# Reading the interface of a minibinder for a putative endonuclease

The target is a putative endonuclease from Methylacidiphilum, possibly a single domain of it.

Target sequence: MGRIFLLPLLGLLPLKQDPLNAQLWVEKRAAKLAASFLRKIGFVILLRNITIEGYKLDLVCREKQSLVFVVVKSGYAATCEEWQMRIDQKEKSRLIAAAYGYLRLLKKASVPFRFDTVEILFLEKSFPKIMHTRNVFGREIYAKEL

Starting binder sequence: VNFFDDDVLDMNEAQAKLKKKGFSEKEAKIFVQAFSVFRMAIDGSEDSKKKAKKVTKKLGDKELKLIKKVLFD

The two are predicted to dock like this:
């Protein structure tokens, strides 16, 4: 009980002292947690935090034969039910454009790829929750190829 | 620039590292292209040393120098 409750407080301490540096620290912590989780379920993490044509890709991974672009979202909530993550159409379009830009660097136009999300929810009184959702953009990616 | 994940290269921080060491913006972009090709070629290999040797033969000396500077300096 005591050690577990101290971890969330210690993980949030930088946020009170310097909000900009604390935000960056949280984002790097979330990316590390996401990468560790994905490795445990069989992903190979190729790269992170790469900007292609002005758009950032959080994690570039491979699962078996598929290239997987993973969007990492993080935040704070009192409970899981209060947490909501959204990827609007502007962000979706930017992510798809960045993925095609990455494939252009590889000179491989036909590599199967998808987008997943990993949400890292920091909670006040427990360890972070990790939520992985596969193939969040579905069939829309193939329509843009045409 | 601070790399908190030793197993996964942060590409924007790697480019910033090159620029701090006096490499141009163009050279930082060459690094991104070369390293992306390198990672895809050796990704998931049971013999990643053998694949790395094949990939290094296909990359030019400039590309390899940039990759080595980021990874080993």
């Amino acid at each position: 009980m005591g050690r577990i409750f101290l971890l969330p407080l210690l993980g949030l301490l930088p946020l009170k002292q310097d909000p900009l540096n604390a935000q960056l620290w949280v984002e790097k912590r979330a990316a590390k947690l996401a990468a560790s989780f994905l490795r445990k379920i069989g992903f190979v993490i190729l790269l992170r935090n790469i900007t292609i044509e002005g758009y950032k890709l959080d994690l570039v991974c491979r699962e078996k034969q598929s290239l997987v672009f993973v969007v990492v979202k993080s935040g704070y909530a009192a409970t899981c039910e209060e947490w909501q993550m959204r990827i609007d159409q502007k962000e979706k379009s930017r992510l798809i454009a960045a993925a095609y830009g990455y494939l252009r660097l590889l000179k491989k136009a036909s590599v199967p790829f998808r987008f997943d999300t990993v949400e890292i929810l920091f909670l006040e009184k427990s360890f972070p929750k990790i939520m992985h959702t596969r193939n969040v953009f579905g069939r829309e990616i193939y329509a843009k190829e045409l | 620039v601070n790399f908190f994940d030793d197993d996964v290269l942060d590409m924007n921080e790697a480019q910033a590292k090159l620029k701090k060491k006096g490499f141009s913006e163009k050279e930082a972009k060459i690094f991104v292209q070369a390293f992306s090709v390198f990672r895809m070629a050796i990704d998931g290999s049971e013999d990643s040393k053998k694949k790395a040797k094949k990939v290094t033969k296909k990359l030019g000396d400039k590309e390899l120098k940039l990759i080595k500077k980021v990874l080993f300096d």

All structures and binding outcomes described here are computed predictions, not measurements.

## 1. D10R

In which direction does D10R push predicted binding? Sharply downward, so the starting design remains the current lead.

The binder's D10 sits in a loop, where it packs against target R48 and N49, forming a salt bridge with the first and a hydrogen bond with the second. The variant has no reliable bound structure. Arginine probably turns the attraction to R48 into repulsion.

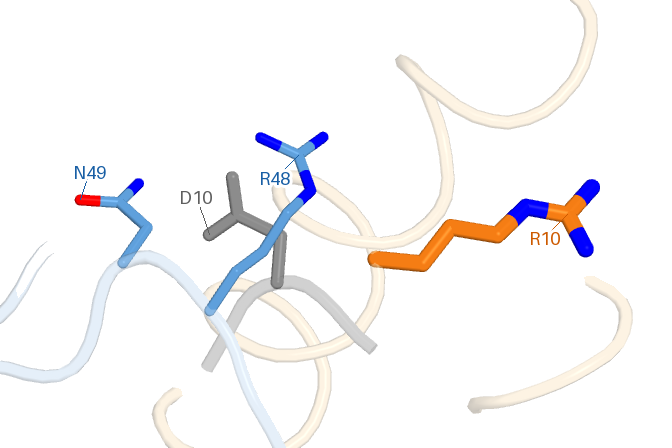
D10R overlaid on the earlier pose, with the old side chain gray, the new one orange and target R48 and N49 blue. In every panel, a dashed line is a polar contact in that particular model; the description keeps to bonds found in a majority of the models.

## 2. E13I

Ranked side by side, which is predicted to bind more strongly, E13I or the current lead? The lead, by a wide margin.

E13, in the binder's first helix, forms a salt bridge with target K28. Isoleucine has no charge to offer that lysine, which may be why the variant cannot be placed on the target with any certainty.

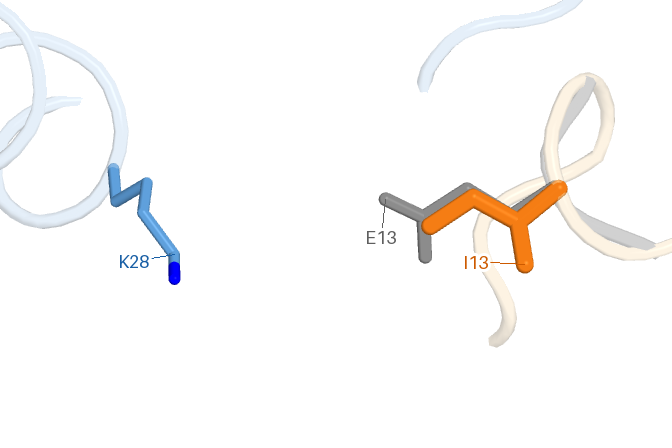
E13I beside target K28.

## 3. L9P, E13D, F35W and S36K

Does a variant with L9P, E13D, F35W and S36K gain or lose predicted affinity? It loses a great deal, and its binding position becomes uncertain.

In the lead, the backbone of binder L9 hydrogen-bonds to that of target R48, and E13 pairs with target K28. From the second helix, F35 and S36 rest against target L47 and Y102 respectively. Proline restricts the backbone, aspartate shortens the acid's reach, and tryptophan and lysine add bulk. Any of these could be responsible.

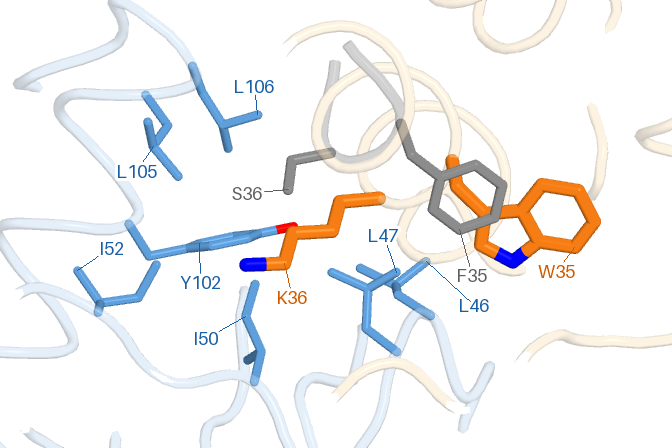
S36K and F35W overlaid on the earlier pose, near target L47, I50 and Y102.

## 4. F4Y, D10T, M11Y and E13I

If a variant with F4Y, D10T, M11Y and E13I were built, would it outbind the current lead? Probably not; it is predicted to fall far short.

No dependable complex emerges. The binder gives up the acids that pair with target R48 and K28, while a rigid tyrosine replaces the flexible M11, which fits against target L47 and I50. Loop residue F4 has no lasting contact to lose. E13I is damaging alone, so the other replacements cannot be judged.

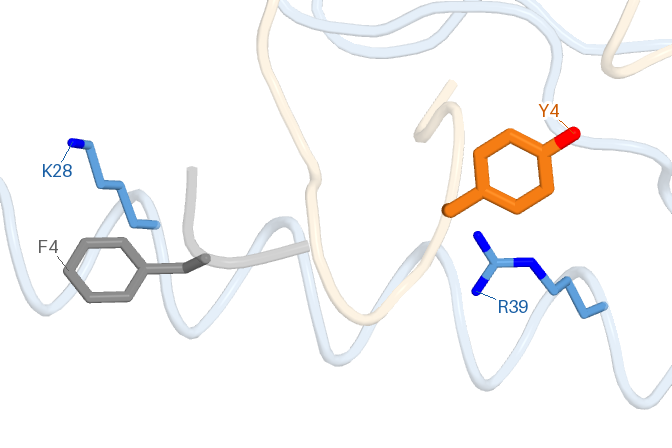
F4Y overlaid on the earlier pose, with target K28 and R39.

## 5. D5E, D7E, S36I and R39Y

Is a variant with D5E, D7E, S36I and R39Y expected to keep, gain or lose binding? It is likely to lose heavily.

The binder's R39, in the second helix, hydrogen-bonds to the backbone of target I45 and L46 and lies against L46 and L47. Tyrosine is unlikely to reproduce those bonds, and isoleucine at 36 may crowd target Y102. Loop residues D5 and D7 make little or no contact. With no trustworthy placement for the variant, the cause stays open.

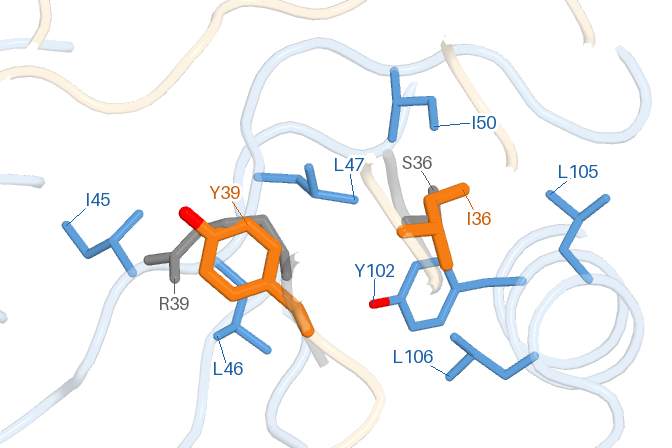
S36I and R39Y near target I45, L46, L47 and Y102.

## 6. N12Q, M40E, D43M and G44I

Which way do N12Q, M40E, D43M and G44I move predicted binding? Downward.

In the first helix, Q12 keeps its backbone pairing with target N49 but loses the asparagine side chain's hydrogen bonds to the backbone of N49 and T51. The backbone bond between binder L9 and target R48 also goes.

There are gains too. E40 trades methionine's packing against target R62 and L67 for salt bridges with R62 and K108 and a hydrogen bond to Y102. In the following loop, M43 reaches target L46 and I44 meets target R62. These additions may not repay the lost backbone bonds and nonpolar packing, though no replacement is isolated.

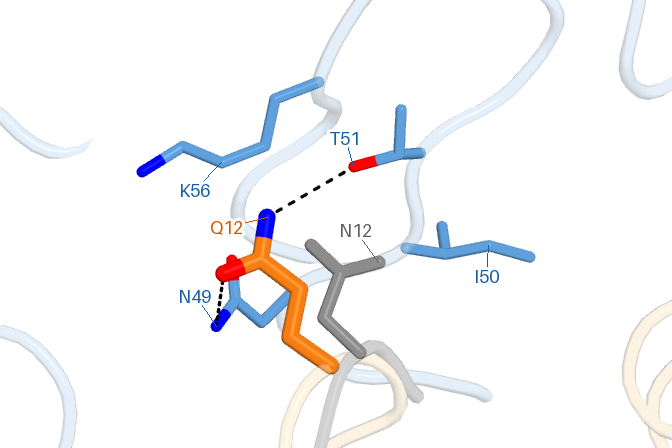
N12Q with target N49, I50, T51 and K56.

## 7. F4W, D5K, D7E and R39W

Which ranks higher for predicted binding, the current lead or a variant with F4W, D5K, D7E and R39W? The lead, by far.

The variant finds no convincing seat on the target. Binder F4 and D5 have no regular partners, and D7 only grazes target R39. Suspicion therefore falls on binder position 39, where a bulky ring replaces arginine's backbone-binding tip, although the loop replacements may contribute.

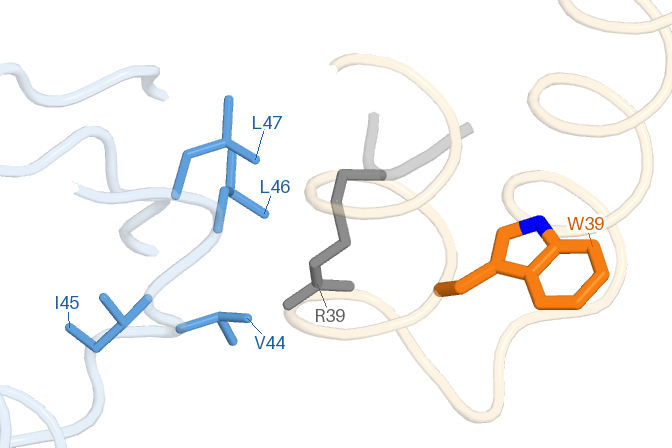
R39W overlaid on the earlier pose, along target V44 to L47.

## 8. L9A

Does L9A gain or lose affinity relative to the current lead? It suffers a large predicted loss, leaving no well-defined complex.

Binder L9 holds target R48 through a backbone hydrogen bond, which alanine could also make, so the contacts do not explain the result. Perhaps leucine helps keep the loop in shape.

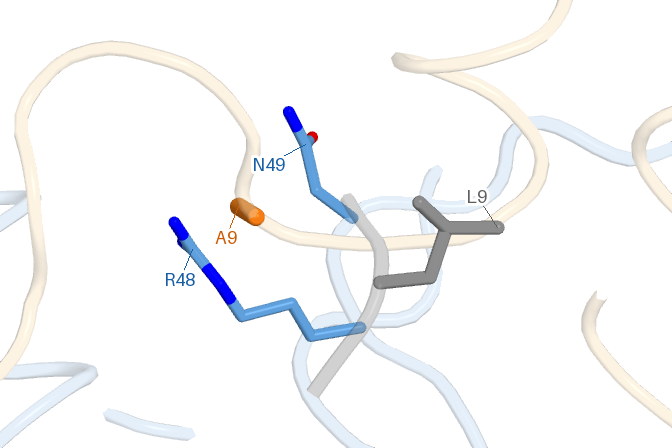
L9A overlaid on the earlier pose, beside target R48 and N49.

## 9. F4Y, D5L, Q33R and S36G

Would a binder built with F4Y, D5L, Q33R and S36G beat the current lead? Probably not; its predicted binding is much weaker and its placement unsure.

In the lead's second helix, Q33 leans on target L105 and S36 on Y102, while F4 and D5 lack stable contacts. Glycine removes the side chain at 36 and tends to loosen helices. That is a plausible cause, but the replacements cannot be separated here.

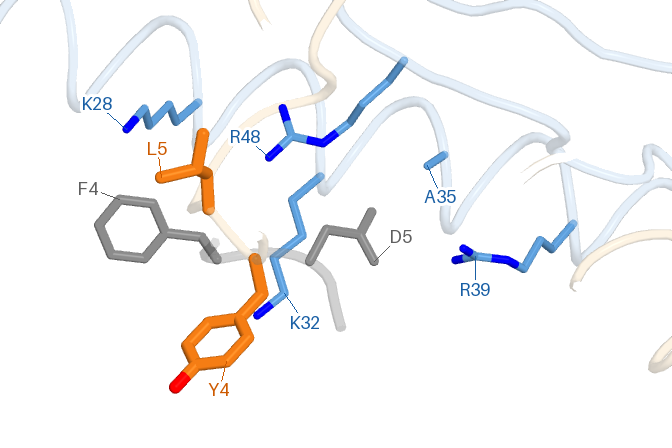
F4Y and D5L overlaid on the earlier pose, near target K28, K32, A35, R39 and R48.

## 10. D5E, S36G, R39H and M40A

Should binding be kept, gained or lost with D5E, S36G, R39H and M40A? A severe loss is predicted, with no credible bound arrangement.

Apart from the mild loop replacement D5E, each one shortens a side chain on the second helix. S36 meets target Y102, binder R39 grips the backbone of I45 and L46, and M40 nestles against target R62, L67 and L106. Trimming them together probably leaves too little of this face engaged.

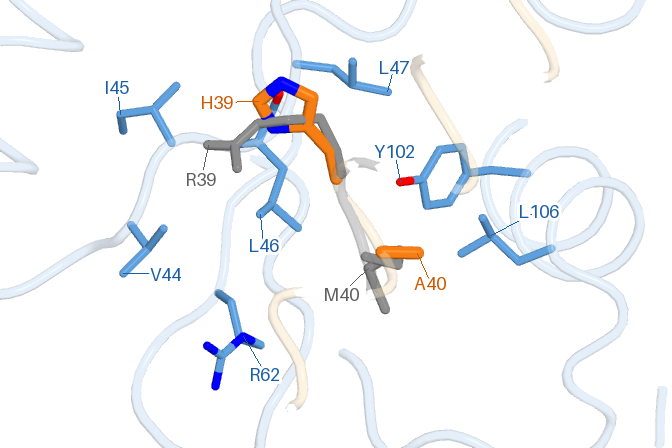
M40A and R39H near target I45, L46, R62 and L106.

## 11. N2Q, D10H, N12T and F35W

Where do N2Q, D10H, N12T and F35W send predicted binding? Steeply down, and the variant cannot be docked reliably.

Histidine lacks the negative charge that binder D10 offers target R48. Threonine, shorter and branched, probably cannot match the hydrogen bonds from N12 to target N49 and T51, and tryptophan may fit poorly against target L47. Binder N2 has no persistent contact. The share of each replacement is unknown.

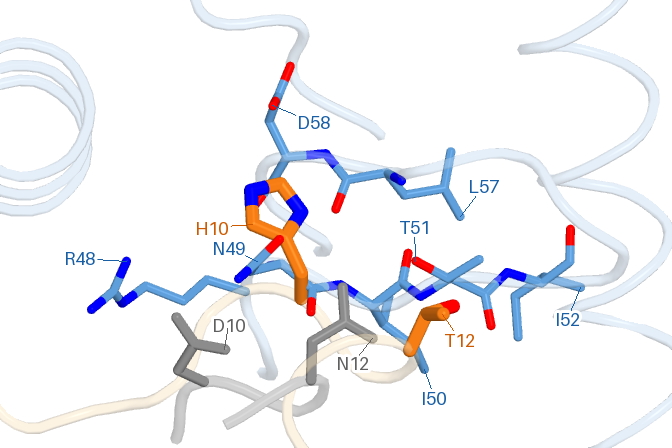
N12T and D10H overlaid on the earlier pose, near target R48, N49 and T51.

## 12. R39L

Between R39L and the current lead, which is the stronger predicted binder? The lead, and by a lot.

Leucine might seem to suit target L46 and L47, but its side chain cannot donate hydrogen bonds to the target's backbone. This replacement alone leaves the binding position unresolved, suggesting that the arginine's polar tip matters and that nonpolar packing is no substitute. The earlier losses involving tyrosine, tryptophan and histidine fit that reading.

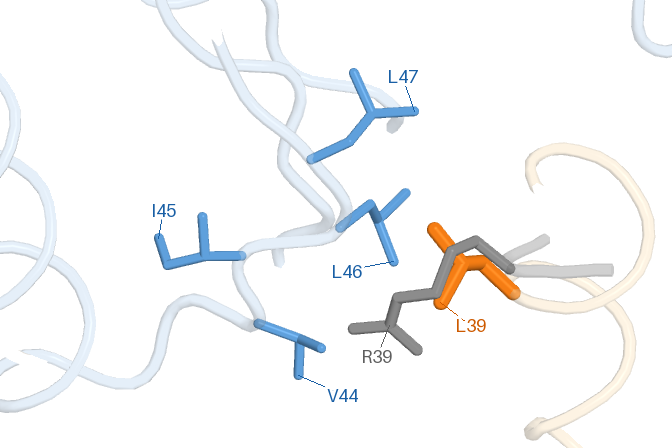
R39L along target V44, I45, L46 and L47.

## 13. Q33R

Is affinity gained or lost with Q33R? It is predicted to be gained, and this variant becomes the current lead.

On the second helix, the glutamine touches target L105, whereas the arginine lies against L106. Its longer hydrocarbon stem may suit this leucine patch. The gain comes even though binder V8 loses target L47 and N12 loses part of its hold on target N49. Q33R also appears in variant 9, so that loss probably owes more to its companions.

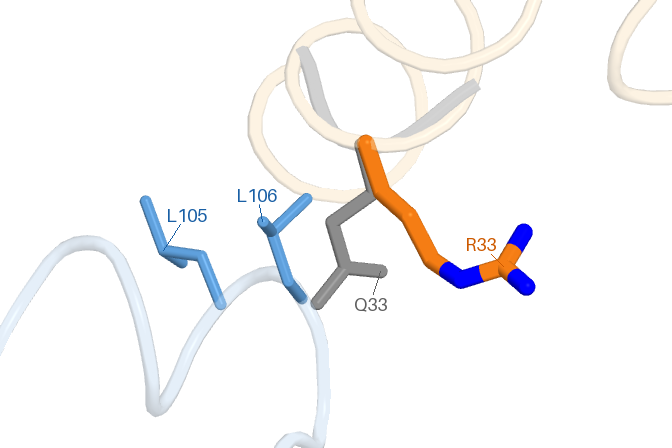
Q33R with target L105 and L106, the old binder overlaid on the new pose.

## 14. K51E

If built, would K51E bind better than the current lead? Probably not; it is predicted to fall short.

Position 51, in the binder's third helix, makes no sustained target contact as either residue. Elsewhere, binder V8 loses a backbone hydrogen bond to target R48, while N12 recovers contacts with target N49 and R33 reaches target K107. These mixed shifts do not clearly explain the loss.

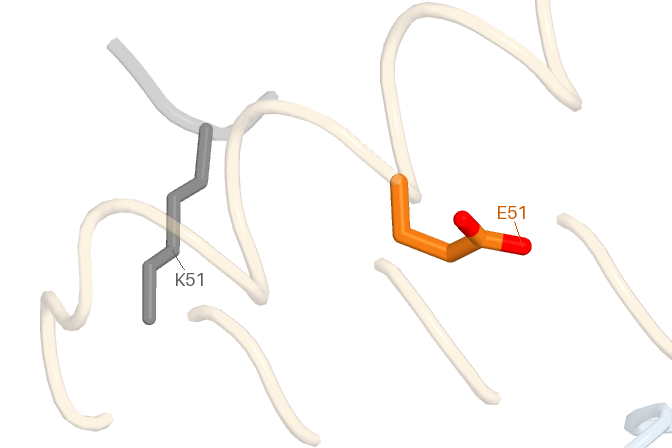
K51E, the old binder overlaid on the new pose, with no target residue near enough to draw.

## 15. F3L, D5Y, D7S and R39H

What is expected of F3L, D5Y, D7S and R39H: binding kept, gained or lost? Most likely lost, to a large degree.

Binder F3 and D5 have no fixed partners, and D7 only brushes target K32 and R39. The binder's own R39 bonds to the backbone of target I45, despite the like charge of target R39 nearby. Histidine may be too short to do so, but the variant gives no clear complex and the loop replacements cannot be ruled out.

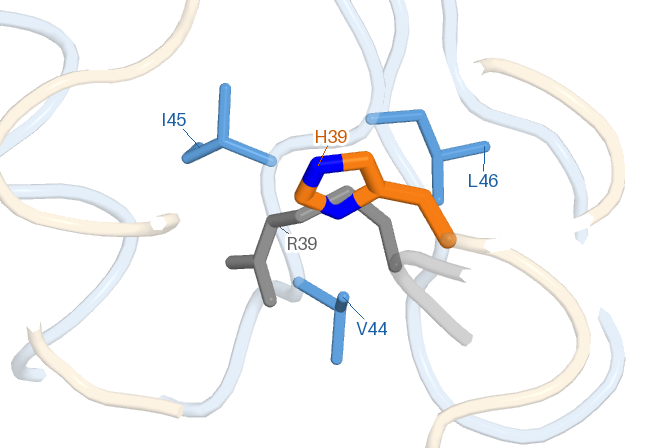
R39H beside target V44, I45 and L46.

## 16. I30L

In which direction does I30L shift predicted binding? Neither; it stays about level, and the current lead is kept.

Although position 30 belongs to the binder's second helix, neither side chain engages the target consistently. Exchanging similar nonpolar residues there presumably leaves the interface undisturbed.

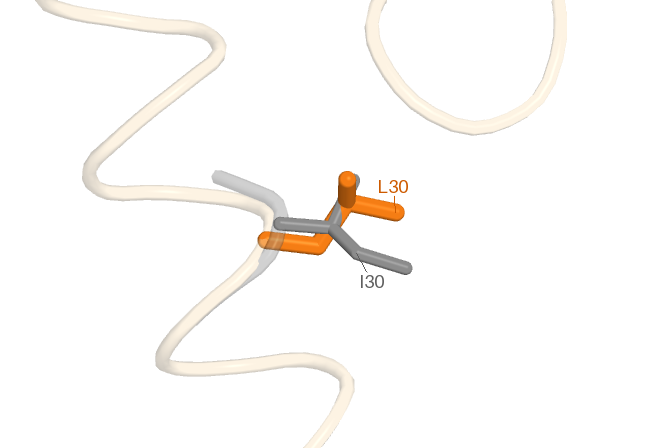
I30L, with no target residue close enough to show.

## 17. D10I

Which should bind more strongly, D10I or the current lead? The lead is predicted to be far stronger.

Isoleucine can supply neither the salt bridge to target R48 nor a side-chain hydrogen bond to N49, and the variant has no settled position. Since arginine also fares badly here, as do the combinations containing threonine or histidine, avoiding repulsion seems insufficient. The aspartate itself appears to be valuable.

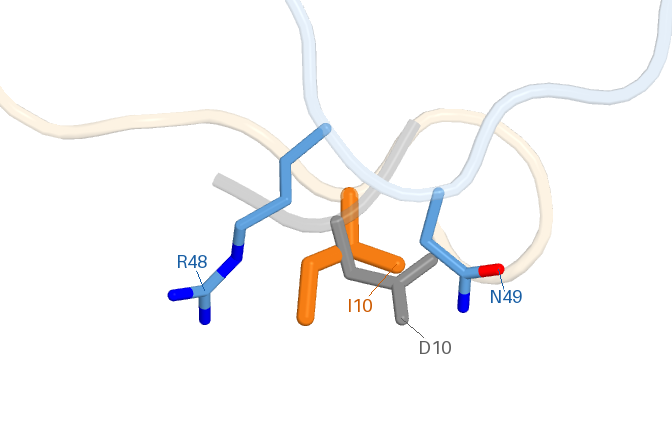
D10I with target R48 and N49.

## 18. D7E, V8P, A28L and S45D

Does the variant with D7E, V8P, A28L and S45D gain or lose affinity? It gains in the prediction and becomes the current lead, with all four replacements joining Q33R.

In the binder's loop, P8 keeps valine's packing against target I45 but drops its contacts with R48, which E7 only skims. L28 in the second helix and D45 in the loop beyond make no firm contact, while R33 now touches target K107. Proline may stiffen the loop usefully, but the contacts offer no clear explanation and no single replacement earns the credit.

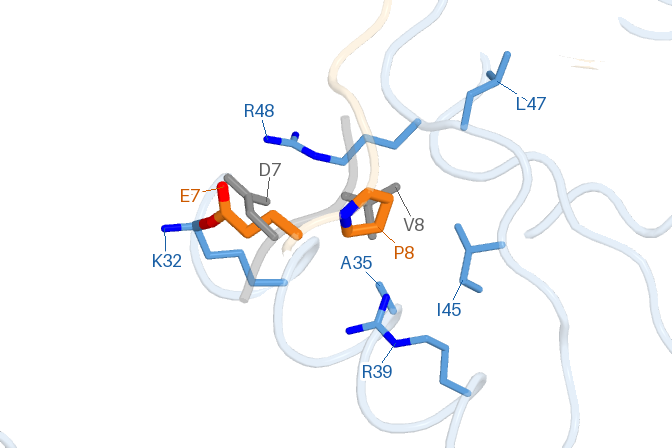
V8P and D7E near target K32, R39, I45 and R48.

## 19. V37F

Were V37F built, would it beat the current lead at binding? Most likely yes, according to the prediction, and it takes over as the lead.

V37, on the binder's second helix, scarcely reaches target L106. Phenylalanine packs against both L106 and K108, probably filling space that valine leaves empty. Binder D45 also gains a salt bridge with target R62, and R33 picks up target L105 as binder K29 lets go of it.

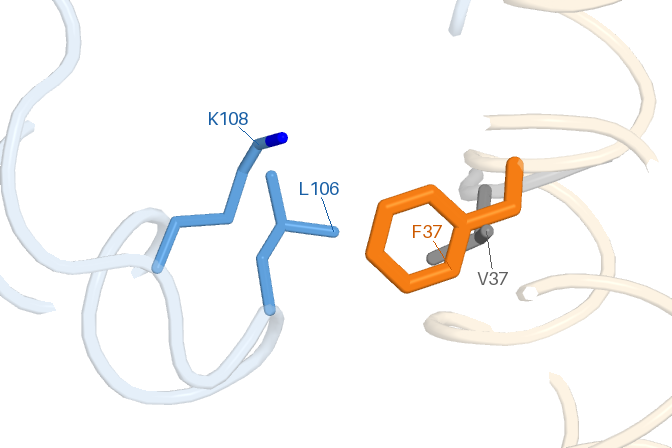
V37F with target L106 and K108.

## The resulting design and what the target favors

The best design overall is variant 19, which carries D7E, V8P, A28L, Q33R, V37F and S45D. It is predicted to bind far better than the start, and its interface is modelled with confidence.

Final sequence: VNFFDDEPLDMNEAQAKLKKKGFSEKELKIFVRAFSFFRMAIDGDEDSKKKAKKVTKKLGDKELKLIKKVLFD

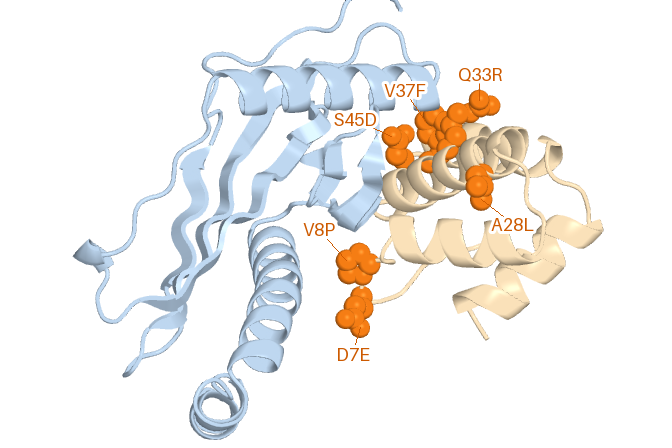
The final complex, with the target pale blue, the binder pale orange and side chains that differ from the start as orange spheres.

The predictions favor a binder that holds the target strand from I45 to T51 with well-placed polar groups. That means aspartate at binder position 10 for target R48 and N49, asparagine at 12 for N49 and T51, and arginine at 39 for the backbone of I45, supported by backbone pairing from positions 11 and 12. Nonpolar binder residues P8, M11, V32, F35 and M40 cover the strand's leucines and isoleucines, though none is tested alone. Leucine at 9 and glutamate at 13 also appear worth keeping, even without lasting contacts in the final complex.

Around target Y102 to K108, the predictions favor side chains with reach: a long arginine at binder position 33 and an aromatic ring at 37 each help on their own. A small serine at 36 hydrogen-bonds to target Y102, and an acid at 45 pairs with target R62, although their separate value is unknown.

The predictions disfavor removing or reversing the charge at binder position 10, making 13 nonpolar, cutting 9 back to alanine, and putting leucine or a ring at 39. They also disfavor glutamate at 51, for reasons that remain unclear. Added packing seems to pay best when the polar anchors along the strand stay in place.